User: What chemical problem does this site on the C2 domain-containing protein from Actinidia pose for a minibinder?

Target: MFPYSLSSLQKGKMKMDEDDDELILHVAIRFAEGIDKDNMGADADQRTYQVFGWGRPDMEFHTQVVNGKPDPIWMMTFHMWMRDPWMWTHLHLEVVRTGSKSDPGSSSGTVLVGRAQIPLPREIGIAIGGKYNLVRHVKPISVVGCICVAMEITKKE

Starting binder: MEKFRVEVEKEDEDTLVARAYRIVEDGPDEELISVELDLNYPDAEGTQYLPLYFIDGDGNLRYAAVLARIEDDEITYKVRYESAN

Structure prediction before any mutation:
Amino acid sequence: MFPYSLSSLQKGKMKMDEDDDELILHVAIRFAEGIDKDNMGADADQRTYQVFGWGRPDMEFHTQVVNGKPDPIWMMTFHMWMRDPWMWTHLHLEVVRTGSKSDPGSSSGTVLVGRAQIPLPREIGIAIGGKYNLVRHVKPISVVGCICVAMEITKKE
Amino acid sequence: MEKFRVEVEKEDEDTLVARAYRIVEDGPDEELISVELDLNYPDAEGTQYLPLYFIDGDGNLRYAAVLARIEDDEITYKVRYESAN
Repeated sequence: MFPYSLSSLQKGKMKMDEDDDELILHVAIRFAEGIDKDNMGADADQRTYQVFGWGRPDMEFHTQVVNGKPDPIWMMTFHMWMRDPWMWTHLHLEVVRTGSKSDPGSSSGTVLVGRAQIPLPREIGIAIGGKYNLVRHVKPISVVGCICVAMEITKKE
Repeated sequence: MEKFRVEVEKEDEDTLVARAYRIVEDGPDEELISVELDLNYPDAEGTQYLPLYFIDGDGNLRYAAVLARIEDDEITYKVRYESAN
């Protein structure tokens, strides 16, 4: 009987093979639903939305800006080399509103709508996905809609 | 000094893809990153924006913005390169 090494077991949750393999994270950003309800009114059809995402903070991606009527749809898939794969534990997503004529103070910048933190797939070749709650981390903490996302990790050929 | 190219193409009836490559003298060009857009919406007209962020061979973060226009099954596009913010 051999003892388990905690460092081996803990790092093994992302361990798909030996070091040096190149891994690609595939992220599909599909759509969001039920977002930004606090900014209702006459300018609802003028709202535009964008998603920012990362697996590690220095490797960010973003979608194009889309209209949010009735809900924002992006349908974009990103394929990213997972440099230093042990640093990748979650996909972090931020949904932002990129402008509104009824909100002149934010016309030059983005306004955070909500965040999601989604654990990465545990195995190569196993896709995960679905709808994930978007949360605003201000007091009180609230769910502000959801985002539909899918992910898979594969080896680079 | 590295050279890059971006190709934009329609892979399926419903998929627009942008790929960034590093141009290599001693073999096939190396794909760095790609982004796909599903065009399976009614009336996918106008300009589509496909951002490509990648790390070049010197370790510098690079950004290519692809603005693509699809008309009558023809794709025209512009690529703008700049340092990422």

Expert: The site combines an exposed strand edge, whose backbone offers hydrogen bonds, with a mix of greasy and polar side chains. The starting binder pairs its third strand with the target's M75 to H79 stretch, while its fourth strand meets target H62 and Q64. All structures and outcomes here are computed, not measured.

User: What does the binder swap S34→A do?

Expert: It gives a large predicted loss. S34, in the third strand, pairs backbone to backbone with target H79, but the mutant cannot be placed reliably. Alanine keeps those backbone atoms, so the contact alone does not explain the result.

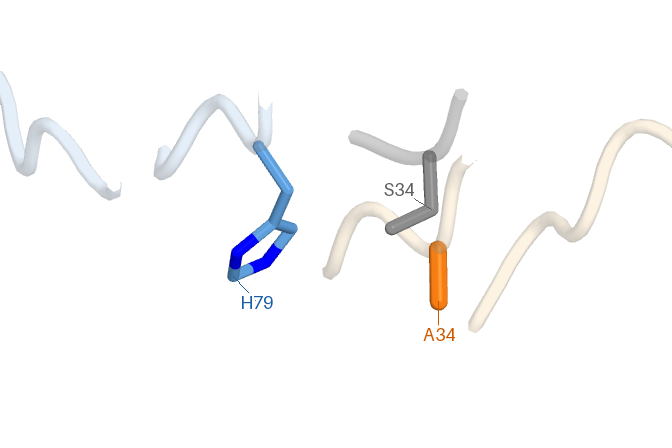
S34→A laid onto the earlier pose near target H79, with the old side chain gray, the new one orange and target residues blue. Dashes in these pictures mark polar contacts in a single prediction; some don't hold up in repeat predictions, and the text doesn't count them.

User: And D38→A, along the same strand?

Expert: Predicted affinity decreases sharply. D38 pairs its backbone with target M75 and rests against that residue, whereas the mutant has no dependable binding position. The aspartate may help shape the end of the strand.

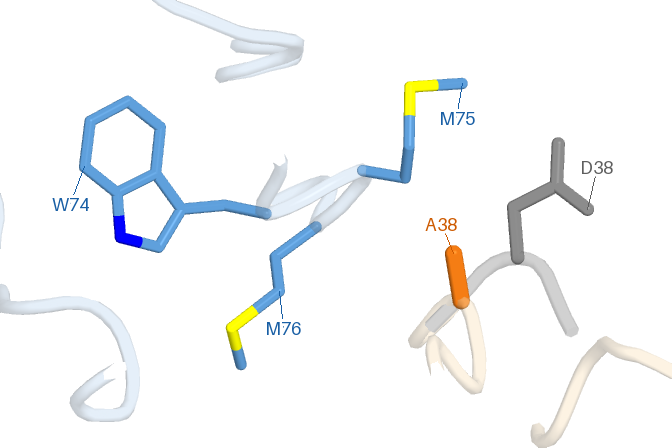
D38→A laid onto the earlier pose near target W74, M75 and M76.

User: How about E31→P together with Y53→T?

Expert: The pair is a predicted gain and becomes the working design. Position 31, in the third strand, only grazes target K156 either way. In the fourth strand, Y53 leans on and hydrogen-bonds to target H62, while T53 bonds to the backbone of target E60 instead. Threonine suits strands, but neither swap can be credited alone.

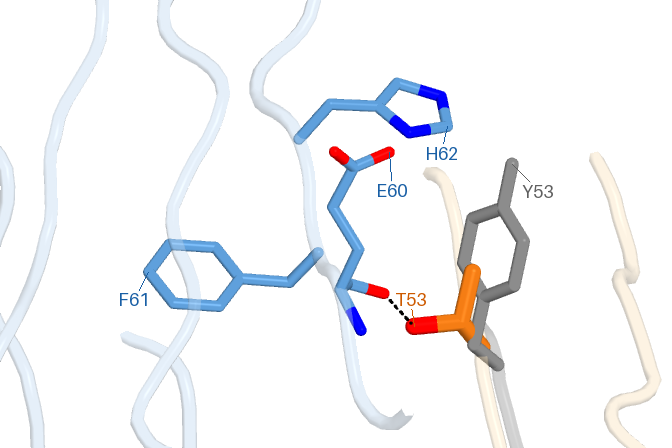
Y53→T beside target E60, F61 and H62.

User: What about P42→Y, in a binder loop?

Expert: It is expected to enhance affinity, and it is kept. Proline has no lasting target contact. Tyrosine lies against target Q64, V66 and W74 and hydrogen-bonds to the W74 backbone, so it probably suits a patch offering both nonpolar surface and a polar partner. Binder L37 also settles against target M76, and binder Y49 against target H62.

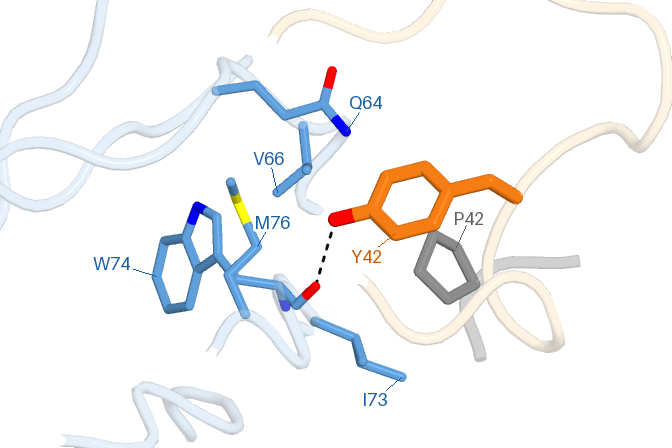
P42→Y among target Q64, V66, I73, W74 and M76.

User: What happens with I33→M?

Expert: Predicted affinity increases, so M33 joins the working design. Isoleucine at this third-strand position touches target M80, while methionine reaches F78 as well. Its longer, flexible chain plausibly covers this greasy surface better. Binder Y63 also gains contact with target H62.

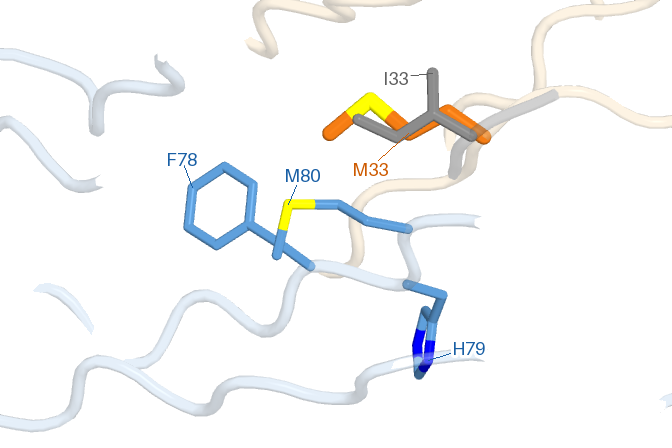
I33→M beside target F78, H79 and M80.

User: And L37→N with Y49→L?

Expert: This mutant is expected to reduce affinity greatly. N37 still touches target M76, though with a polar group. In the fourth strand, L49 retains tyrosine's contact and backbone hydrogen bond with target Q64 but neither touches nor bonds to H62. Binder E30, Y42 and I55 also lose target W81, V66 and M59, respectively. Either swap could be responsible.

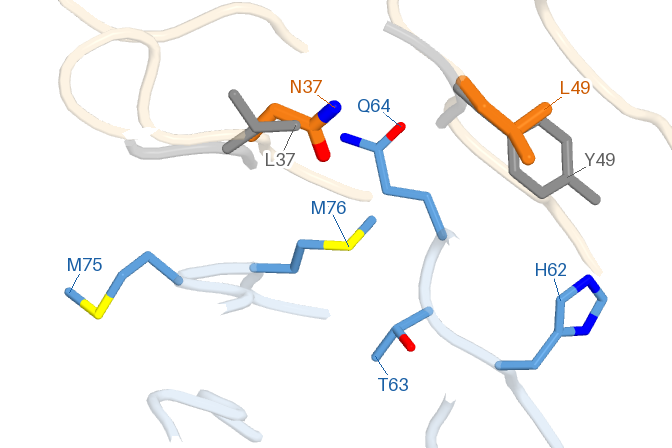
Y49→L and L37→N near target H62, Q64 and M76.

User: What does Y41→I do in the loop?

Expert: The result is a large predicted loss. Both side chains sit against target I73 and M75, so the contacts leave this unexplained. A flat ring may fit there better than a branched chain.

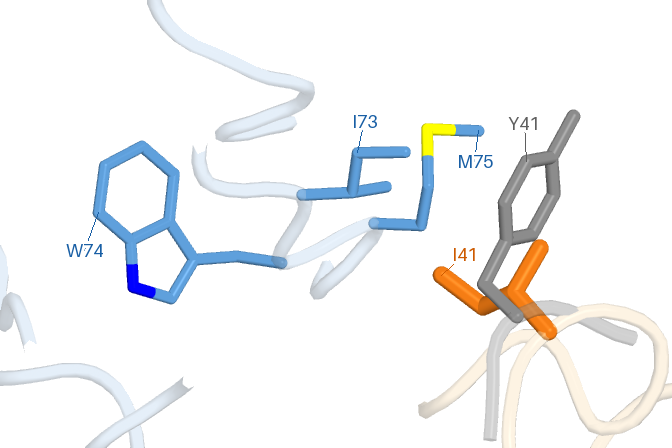
Y41→I beside target I73, W74 and M75.

User: How does Y49→W fare?

Expert: Predicted affinity falls steeply. Tyrosine engages target H62 and Q64, while tryptophan holds no target residue consistently, perhaps because it is too bulky. Binder M33 loses target F78, and binder Y42 loses target V66. New contacts, including backbone pairing of binder L32 with target W81, evidently do not compensate.

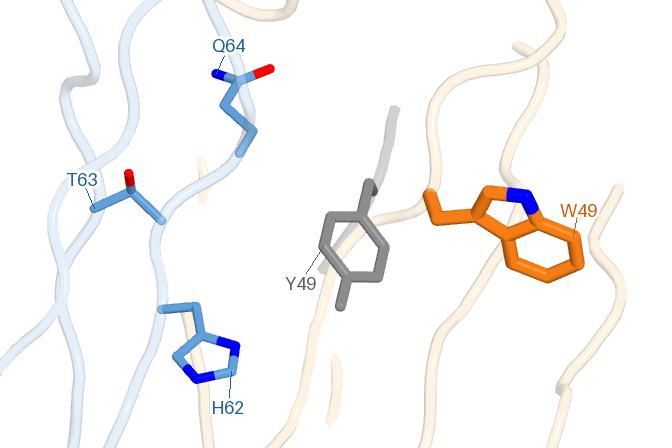
Y49→W near target H62, T63 and Q64.

User: What about Q48→M and P51→V, both in the fourth strand?

Expert: Together they bring a large predicted loss. M48 touches target Q64 without glutamine's hydrogen bond, and V51 meets target H62 as proline does. Binder Y42 and Y49 also lose hydrogen bonds to target Q64 and H62, respectively. A weakened polar network is a plausible cause, though the swaps cannot be separated.

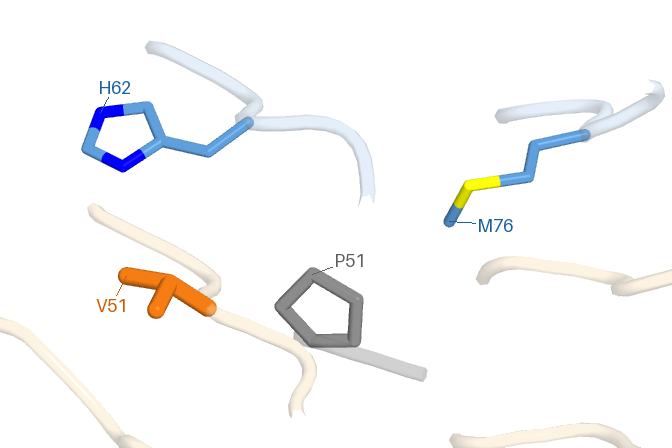
P51→V near target H62 and M76.

User: And the binder's Y63→H?

Expert: Predicted affinity is about level, so the working design stands. Tyrosine, in the fifth strand, rests on target H62, while histidine finds no stable partner. Binder I55 also shifts from target M59 to P57 and D58. The tyrosine contact appears dispensable.

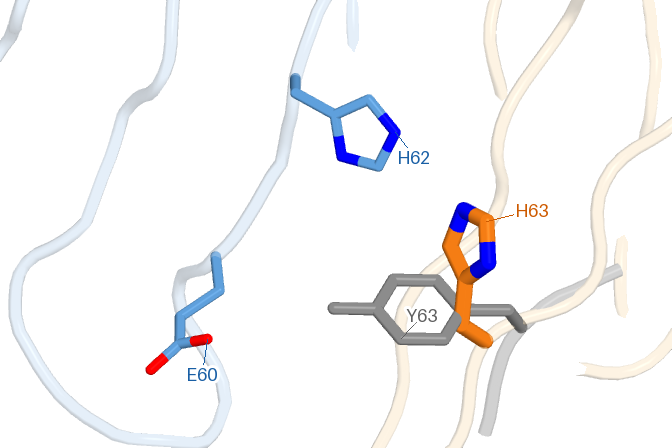
Y63→H near target E60 and H62.

User: What does P31→I do?

Expert: It is predicted to be neutral and is not kept. Proline brushes target W81 and K156, and isoleucine just K156. This position seems peripheral, and binder E30 loses its contact with target W81 at no apparent cost.

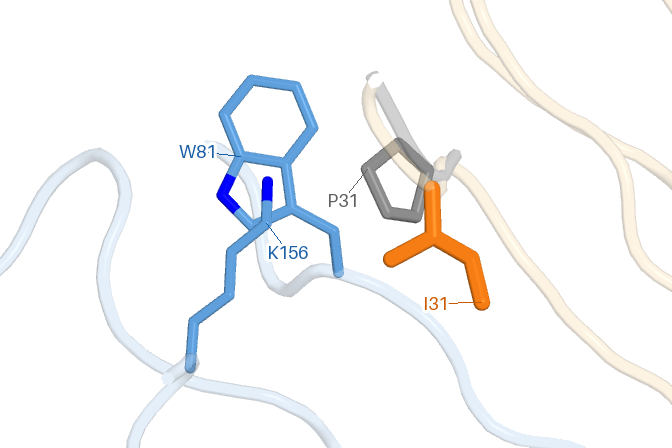
P31→I near target W81 and K156.

User: How about L37→K?

Expert: Little change in affinity is expected, and leucine stays. Lysine trades the nonpolar contact with target M76 for a hydrogen bond to target Q64, while binder Y42 and Q48 lose their bonds to Q64. The exchanges may roughly cancel.

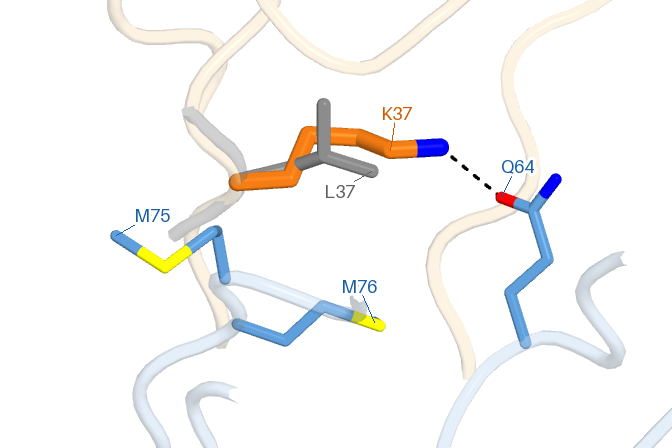
L37→K near target Q64, M75 and M76.

User: And Y49→K with L61→R?

Expert: The mutant shows no clear predicted change and is set aside. K49 keeps only the backbone hydrogen bond with target Q64. In the fifth strand, L61 skims target D58 to E60, whereas R61 forms a salt bridge with E60, and binder T53 loses its bond there. The bridge might offset the missing tyrosine contacts, or lysine may simply be tolerated.

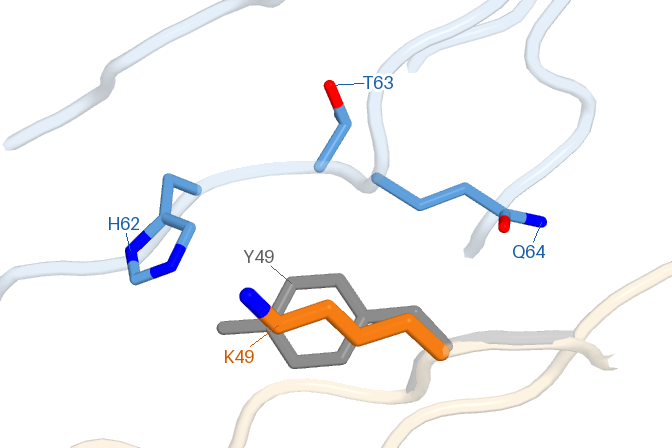
Y49→K near target H62, T63 and Q64.

User: What happens with E30→R?

Expert: Predicted affinity holds about steady, so E30 remains. This third-strand glutamate lies against target W81, while arginine instead forms a salt bridge with target D19. Exposed charge pairs often add little, since water competes for both partners.

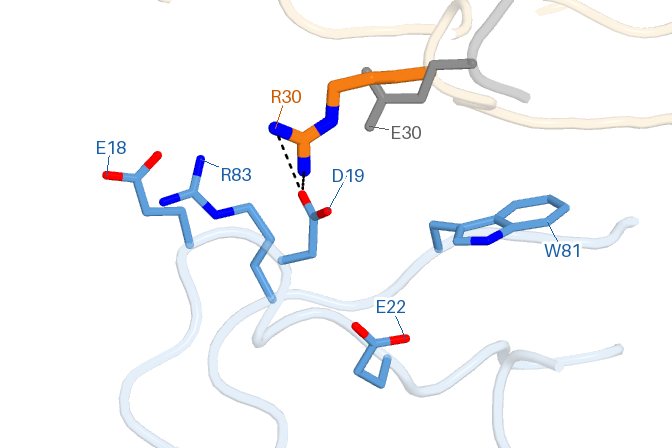
E30→R near target E18, D19, E22, W81 and R83.

User: What about V35→L with Y42→F?

Expert: The pair is expected to reduce affinity substantially. In the third strand, L35 adds target M76 to valine's contact with F78. F42 loses tyrosine's hydrogen bonds to target Q64 and W74 and hardly reaches Q64. The binder shifts, and its M33 leaves target F78. The missing hydroxyl, crowding by leucine, or both could be the cause.

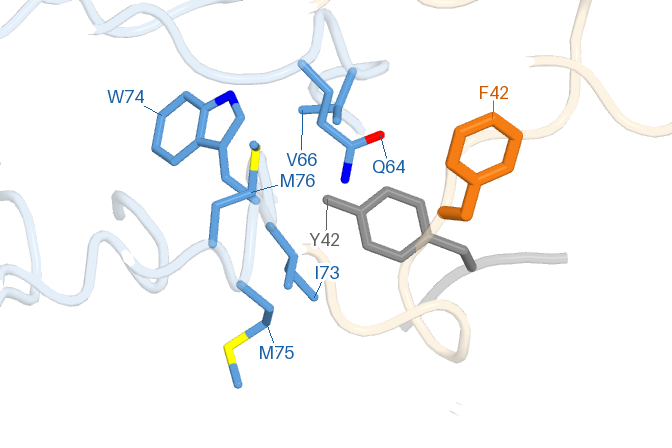
Y42→F near target Q64, V66 and W74.

User: Which design comes out best overall?

Expert: The working design carrying E31→P, I33→M, P42→Y and Y53→T. Its predicted affinity is far above the start's, and its interface is modelled with confidence.

Final binder: MEKFRVEVEKEDEDTLVARAYRIVEDGPDEPLMSVELDLNYYDAEGTQYLPLTFIDGDGNLRYAAVLARIEDDEITYKVRYESAN

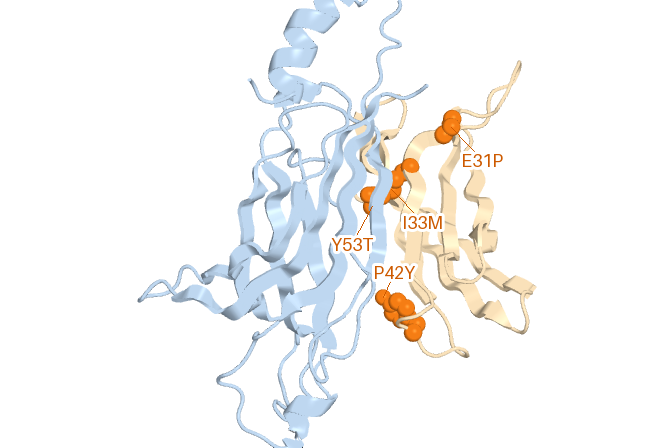
The final complex, with the target pale blue, the binder pale orange and the side chains that differ from the start as orange spheres.

User: So what does this target want from a binder?

Expert: The predictions favor backbone pairing from binder S34, E36 and D38 to target H79, T77 and M75, with no alanine at 34 or 38. Alongside, they favor nonpolar M33 and V35 over target F78, with methionine also reaching M80. In the binder's loop, they favor tyrosine at 41 against target I73 and M75, and at 42 against Q64, V66 and W74.

Around target H62 and Q64, the favored design offers hydrogen bonds from Q48 and Y49, with P51 and T53 nearby, although the separate roles of 48, 51 and 53 are unresolved. Binder positions 30, 31, 37 and 63 each tolerate a swap. The predictions argue against isoleucine at 41 and tryptophan at 49 and, less certainly because the swaps come in pairs, against removing the hydrogen-bonding groups at 42, 48 and 49.